# Substitutions in a minibinder against Hexamitinae ribosomal protein L12

The binder covers a surface of ribosomal protein L12 from Hexamitinae made up of exposed strands, the helices beside them and a loop near the N-terminus. Basic side chains lie close to aromatic and aliphatic ones here, with a short run of serines to one side.

Target sequence: MPPKVDPNGEFDLYLRVKGGVALPAQSIAPKVGPYGLNPKMVGDKIMQETAAQGYKGIKVSIRLHSKQRQPTVFILPSSSTLIIKALKEGPRSEPKGTAHTHEGTIPFESIIDIAKQLRFKSYSQELSGTVREILGTCHSIGCNVNYNNSVMHPHDLIEKIQDGEVDVPQYDAPVDQLA

Starting binder sequence: GEEEVDKAFDELMFYANYPEEPKAYEKKFNELIEKLRKENEDDVEIQEDLEMIIDMFEERKKRQQQ

Predicted starting complex, target first:
């Protein structure tokens, strides 16, 4: 049942994709073809944009915005997606043979940056609340945090923030939601 | 496994992208959401992705009613 959407008009489609990899035409064509979009063009743009933003190999949701049959890709990252992306940007020279968690450690400054990106979604009235939410996600994913040159479990860092032992900047982003 | 979850997300995205009568799929959408929540309670990536799709579906319902 093809949707009744003007292909030359302006509309959005939501997809979940593995970033930065070639998307098989047979997987894309049923999702975009009924809307008048070229599956090869869409697949290429998705691969290019997700790779350019550092999501190669990472499952991510996207908003595909079509105007005049020309698609634009907007990446919609969750907190777990941003954490996984940050973990893939870790140190380059770590030896493989050692039993430790180098691939599973994220710098605390990256958590602050992620919190700022996601502040508008948080129920917390302070950035420290958003940071604790993201540390909870780190715990669920199983990664640790590098805070002041010390590898800490996310739960321990959450406790330090609650106890006032960690300085988290005040940051009140404007409540600005696009509908 | 992973392939089963991916197929379920494809089905959910189909419901969220469908421009006509989103209420016609609401029962199927909600049932699949609850199934995935239950089967994947320990997977925060899946839970966050489900919340995103719920938001997309609710936005589509609002557009359809206006």

The structures, and the binding outcomes drawn from them, are all computed rather than measured.

The starting binder engages mainly through helices 1 and 3. Helix 1 lies along target residues Leu13 to Arg16, while helix 3 reaches from target Tyr14 across Leu76 and the serines to Ile141. Each variant is built on the baseline, the best design so far, and compared with it.

## 1. Glu45Val

Binder Glu45, in helix 3, rests against target Ile84. Compared with the starting design, Glu45Val produces tighter predicted binding.

Valine only grazes target Ser80 and Ile84, so added packing is an unlikely explanation. The benefit may come from removing a charge that is costly to hold beside a hydrophobic side chain. Val45 enters the baseline.

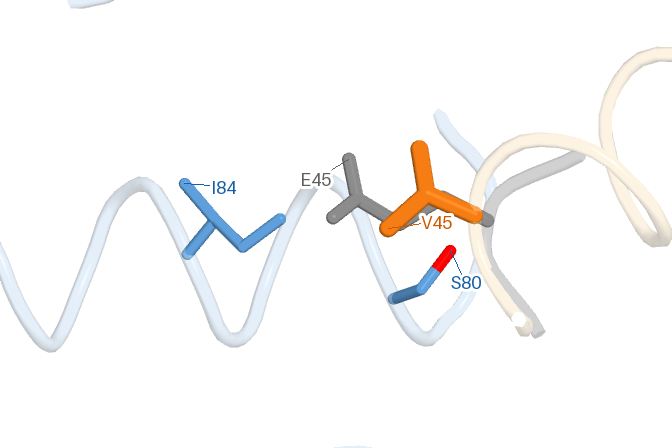
Glu45Val, with the old side chain in gray, the new one in orange and target Ser80 and Ile84 in blue. Dashes in these pictures mark polar contacts in a single prediction; the text counts only contacts that most of the models share.

## 2. Met56Ile

Farther along helix 3, binder Met56 lies against target Tyr14. The Met56Ile variant is expected to bind the target more tightly than the baseline.

Isoleucine keeps the Tyr14 contact, while binder Glu48 loses its hydrogen bond to target Ser78. The contacts alone do not explain the gain, though a branched, less flexible side chain may settle against the ring at a lower entropic cost. Ile56 is carried forward.

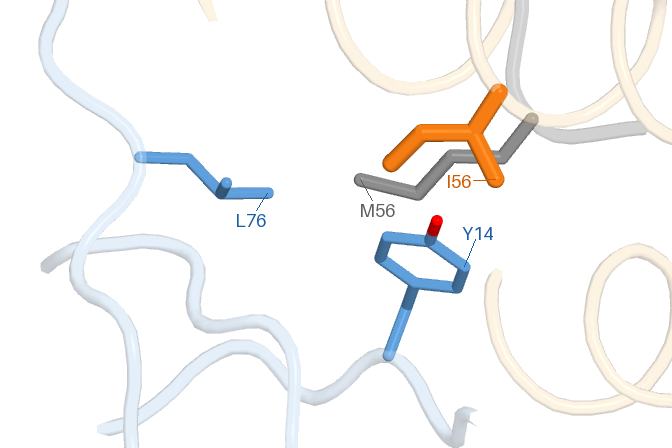
Met56Ile, shown with target Tyr14 and Leu76.

## 3. Arg63Lys

Binder Arg63, near the end of helix 3, makes no lasting contact with the target. The model says Arg63Lys leaves the interface about as strong as before.

Lysine finds no steady partner either, which is consistent with an exchange of positive side chains outside the interface. The baseline keeps Arg63.

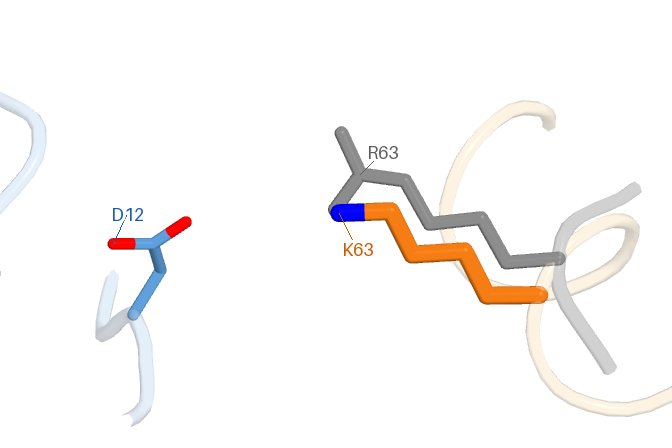
Arg63Lys, shown with target Asp12.

## 4. Arg63Leu

The binder is changed by Arg63Leu, which replaces the same unengaged arginine with a hydrophobic residue. What follows for predicted binding is no net effect.

Leucine also fails to settle on the target. Elsewhere, binder Tyr18 loses contact with target Met1, suggesting that this contact contributes little. The baseline is unchanged.

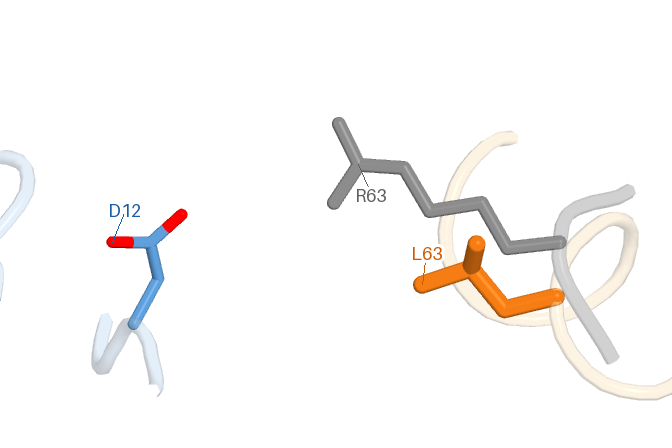
Arg63Leu, shown with target Asp12.

## 5. Glu20Gly

Binder Glu20, in the loop after helix 1, leans on target Lys4. In the prediction, Glu20Gly renders the binder stickier toward the target.

Glycine gives up Lys4 and just brushes target Pro3, and binder Tyr18 parts from target Met1. Since contacts are mostly lost, the reason is uncertain. Glycine may let the loop adopt a more comfortable conformation beside the target's N-terminus. Gly20 joins Val45 and Ile56 in the baseline.

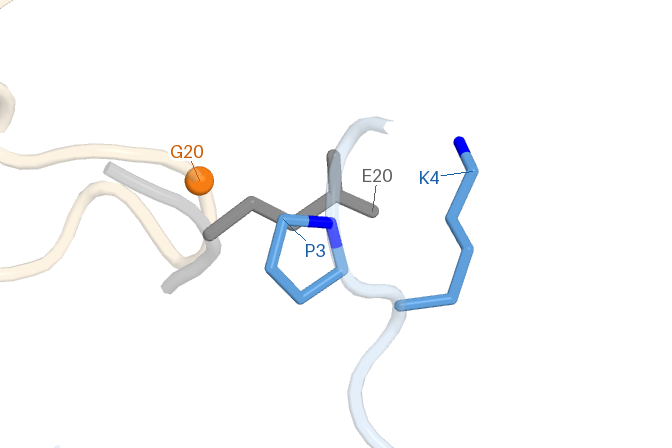
Glu20Gly, shown with target Pro3 and Lys4.

## 6. Asn17Phe

Binder Asn17, in helix 1, fits against target Leu13 and Tyr14. It hydrogen-bonds to the backbone of Tyr14, and its own backbone bonds to target Tyr35. Compared with the baseline, Asn17Phe produces much looser predicted binding.

Phenylalanine retains only the packing against Tyr14. The site probably needs a compact polar group to pair with the strand's backbone, which a bulky ring cannot do. Asn17 stays.

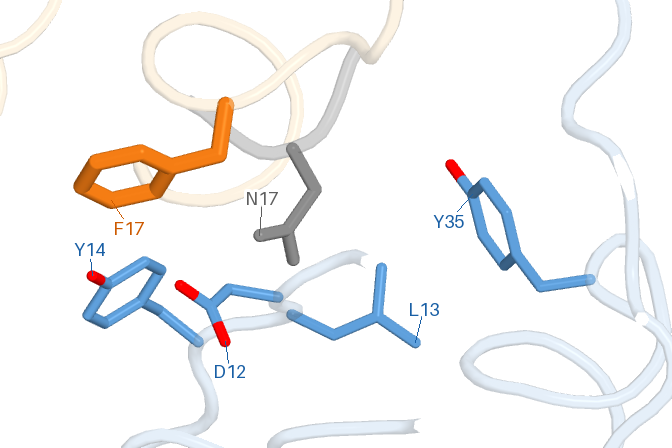
Asn17Phe, shown with target Asp12, Leu13, Tyr14 and Tyr35.

## 7. Asp49Tyr

Binder Asp49, in helix 3, forms a salt bridge with target Arg16. The Asp49Tyr variant is expected to bind far less tightly than the baseline.

Tyrosine lies against Arg16 and hydrogen-bonds to target Thr81 and the backbone of target Lys59, while binder Glu48 gains packing against target Ser80. However, the salt bridge is gone, and binder Met13 loses its hold on Arg16. The new contacts apparently cannot make up for disturbing the charge pairing and fit around this arginine. Asp49 is retained.

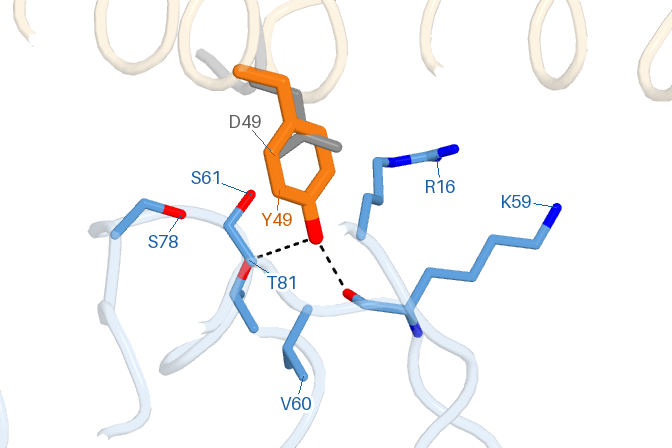
Asp49Tyr, shown with target Arg16, Lys59, Val60, Ser61, Ser78 and Thr81.

## 8. Phe9Glu

Binder Phe9, in helix 1, sits against target Arg16. The model says Phe9Glu weakens the interface.

Glutamate still touches Arg16 and forms salt bridges with it and with target Lys59. Some packing also appears elsewhere, including binder Asp49 against Arg16. In exchange, the salt bridges from binder Glu2 to Lys59 and from binder Asp6 to Arg16 disappear, and binder Met13 leaves target Leu15. The added acid seems to compete with its neighbors for the same partners while giving up the ring's nonpolar cover. The baseline keeps Phe9.

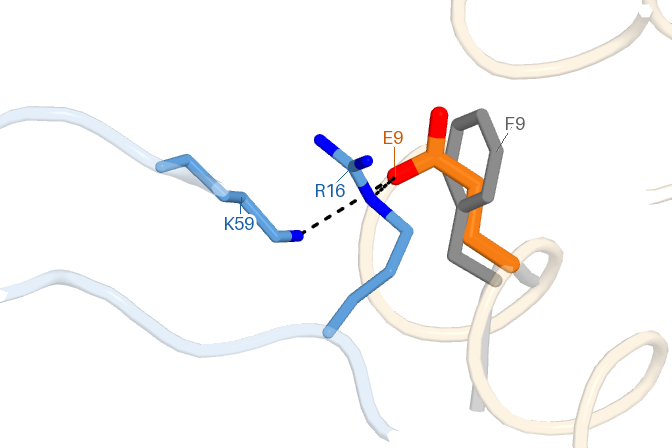
Phe9Glu, shown with target Arg16 and Lys59.

## 9. Met13His

The binder is changed by Met13His, at a helix 1 position where methionine spans target Tyr14, Leu15 and Arg16. The computed result is no net change in binding.

Histidine covers the same residues, and binder Met52 gains contact with target Ser61. Filling this space may matter more than having a strictly hydrophobic side chain. With no clear advantage to histidine, Met13 remains.

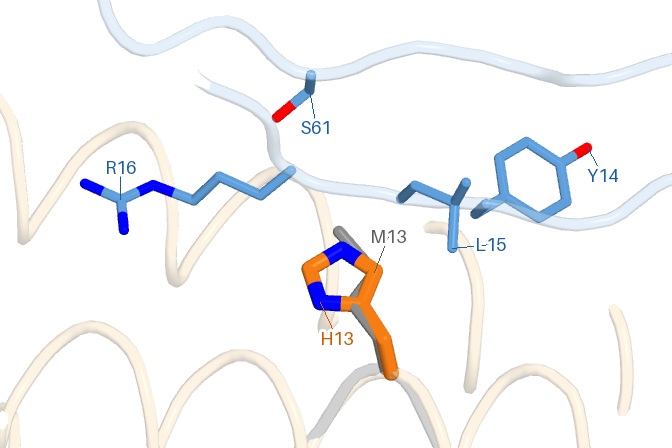
Met13His, shown with target Tyr14, Leu15, Arg16 and Ser61.

## 10. Ile56Glu

Binder Ile56, in helix 3, contacts target Tyr14. As modelled, Ile56Glu makes the binder less sticky toward the target.

Glutamate stays against Tyr14 and adds a hydrogen bond to it. That bond probably does not repay the cost of stripping water from a carboxylate and losing isoleucine's nonpolar surface. Ile56 stays.

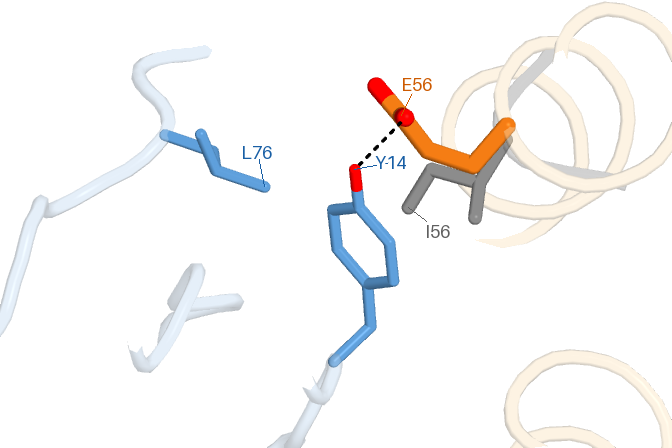
Ile56Glu, shown with target Tyr14 and Leu76.

## 11. Arg63Val

Arg63Val places a small, branched residue late in binder helix 3, where arginine has no stable target partner. Set against the baseline, it produces about equivalent predicted binding.

Valine makes no persistent contact, so the position appears as indifferent to it as to lysine or leucine. The substitution is not kept.

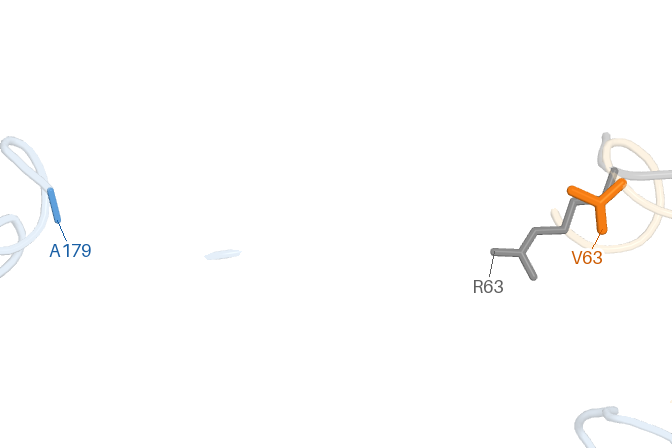
Arg63Val, shown with target Ala179.

## 12. Glu2Asp

Binder Glu2, at the start of helix 1, forms a salt bridge with target Lys59. The Glu2Asp variant is predicted to bind about as well as the baseline.

The shorter aspartate no longer reaches the target consistently. The bridge seems dispensable, perhaps because it is exposed to water and binder Asp6 also pairs with Lys59. Glu2 remains.

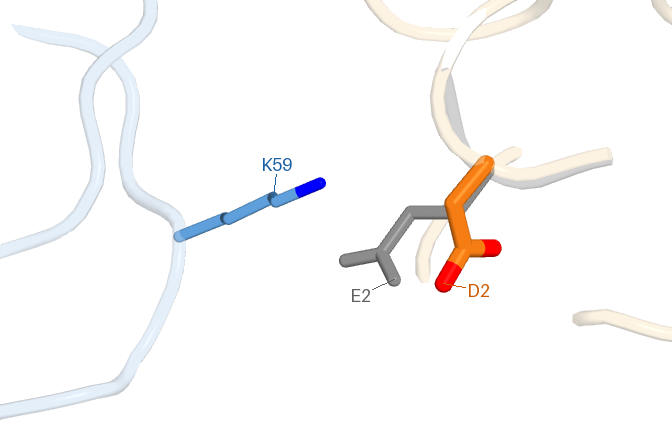
Glu2Asp, shown with target Lys59.

## 13. Phe9Tyr

Phe9Tyr adds a hydroxyl to the binder ring that rests on target Arg16. According to the model, it weakens the interface.

The ring still meets Arg16, but binder Asp6 loses its salt bridge to that residue. Helix 3 contacts shift too: binder Val45 trades target Ser80 for Ile84, and binder Glu48 gains a hydrogen bond to target Ser79 and packing against Ser80. Both tyrosine and glutamate at position 9 cost the Asp6 bridge to Arg16, suggesting that a polar group here unsettles the arrangement around the arginine. Phe9 is retained.

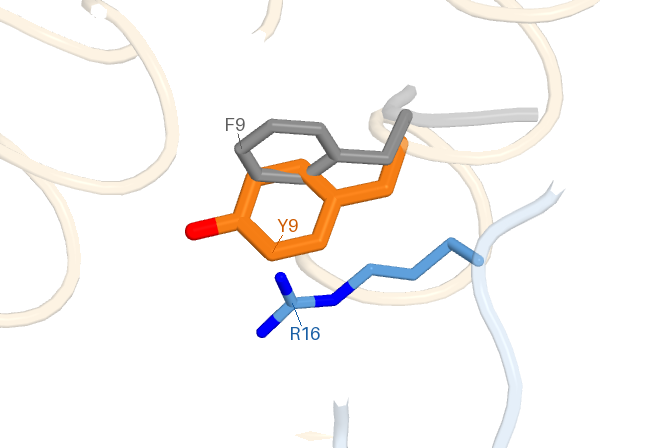
Phe9Tyr, shown with target Arg16.

## 14. Ile56Met

The binder is changed by Ile56Met, which restores the original residue where isoleucine meets target Tyr14. The predicted consequence is impaired binding.

Methionine also touches Tyr14. Binder Met52 gains contact with target Ser78, while binder Val45 loses target Ser80. The result agrees with variant 2, now with Gly20 present, and suggests that shape matters here as well as hydrophobicity. The baseline keeps Ile56.

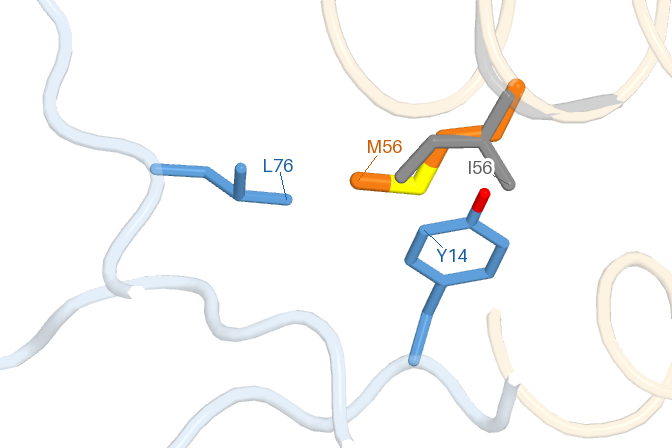
Ile56Met, shown with target Tyr14 and Leu76.

## 15. Arg63Lys

Arg63Lys recurs, this time on the baseline containing Gly20, where binder Arg63 still has no steady partner. In the prediction, it renders the binder no more or less sticky toward the target.

Lysine again forms no lasting contact, in keeping with a position outside the interface. Arg63 stays.

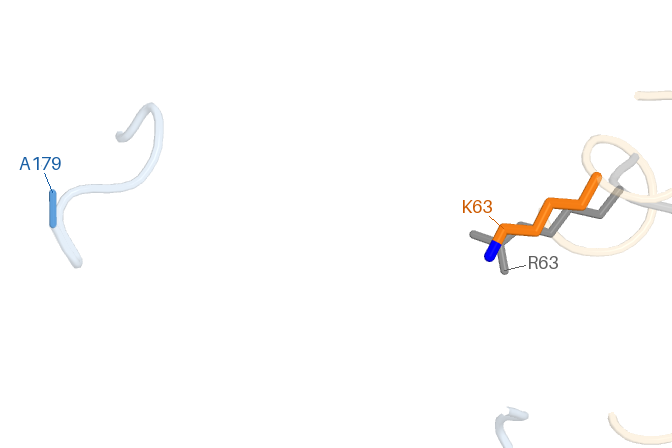
Arg63Lys, shown with target Ala179.

## The resulting design

The best design overall is Glu20Gly+Glu45Val+Met56Ile. It is predicted to bind far better than the starting design, and its interface is modelled with confidence.

Final binder sequence: GEEEVDKAFDELMFYANYPGEPKAYEKKFNELIEKLRKENEDDVVIQEDLEMIIDIFEERKKRQQQ

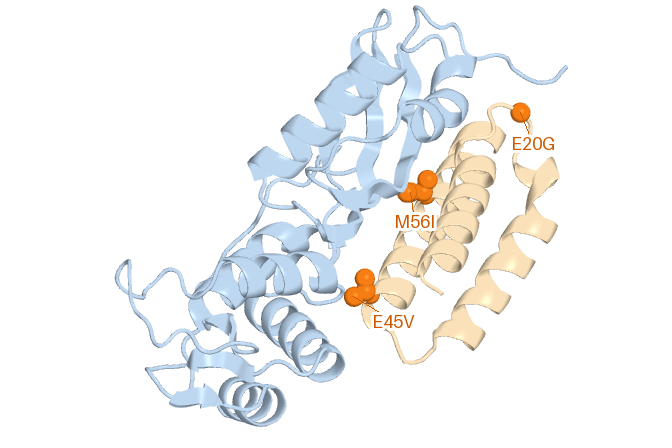
The whole final complex, with the target in pale blue, the binder in pale orange and the side chains that differ from the start as orange spheres.

## What this target wants from a binder

The predictions favor an interface centered on the target strand that carries Tyr14 and Arg16. Around Arg16, they favor an acid at binder position 49 and a nonpolar aromatic ring at position 9, with the salt bridge from binder Asp6 left intact. Around Tyr14, they favor a compact hydrogen-bonding residue at binder position 17 and a branched hydrophobic one at 56. Either methionine or histidine at binder position 13 can cover the stretch between them.

Other contacts extend the modelled interface: binder Asp10 with target Lys31, binder Pro19 with target Pro3 and Val5, binder Val44 with target Ser140 and Ile141, binder Glu48 with target Ser78 to Ser80, and binder Met52 with target Leu76. None of these binder residues is substituted, so their importance is untested. Toward the edges, the predictions prefer valine at binder position 45 and glycine at 20 over glutamate, and are indifferent to the changes tried at 2 and 63.

They disfavor bulky aromatics in place of binder Asn17 or Asp49, polar groups at position 9, and a charged or more flexible side chain at 56. On this surface, the predictions favor preserving the backbone hydrogen bonding and the charge pairing around target Arg16 over adding new contacts at their expense.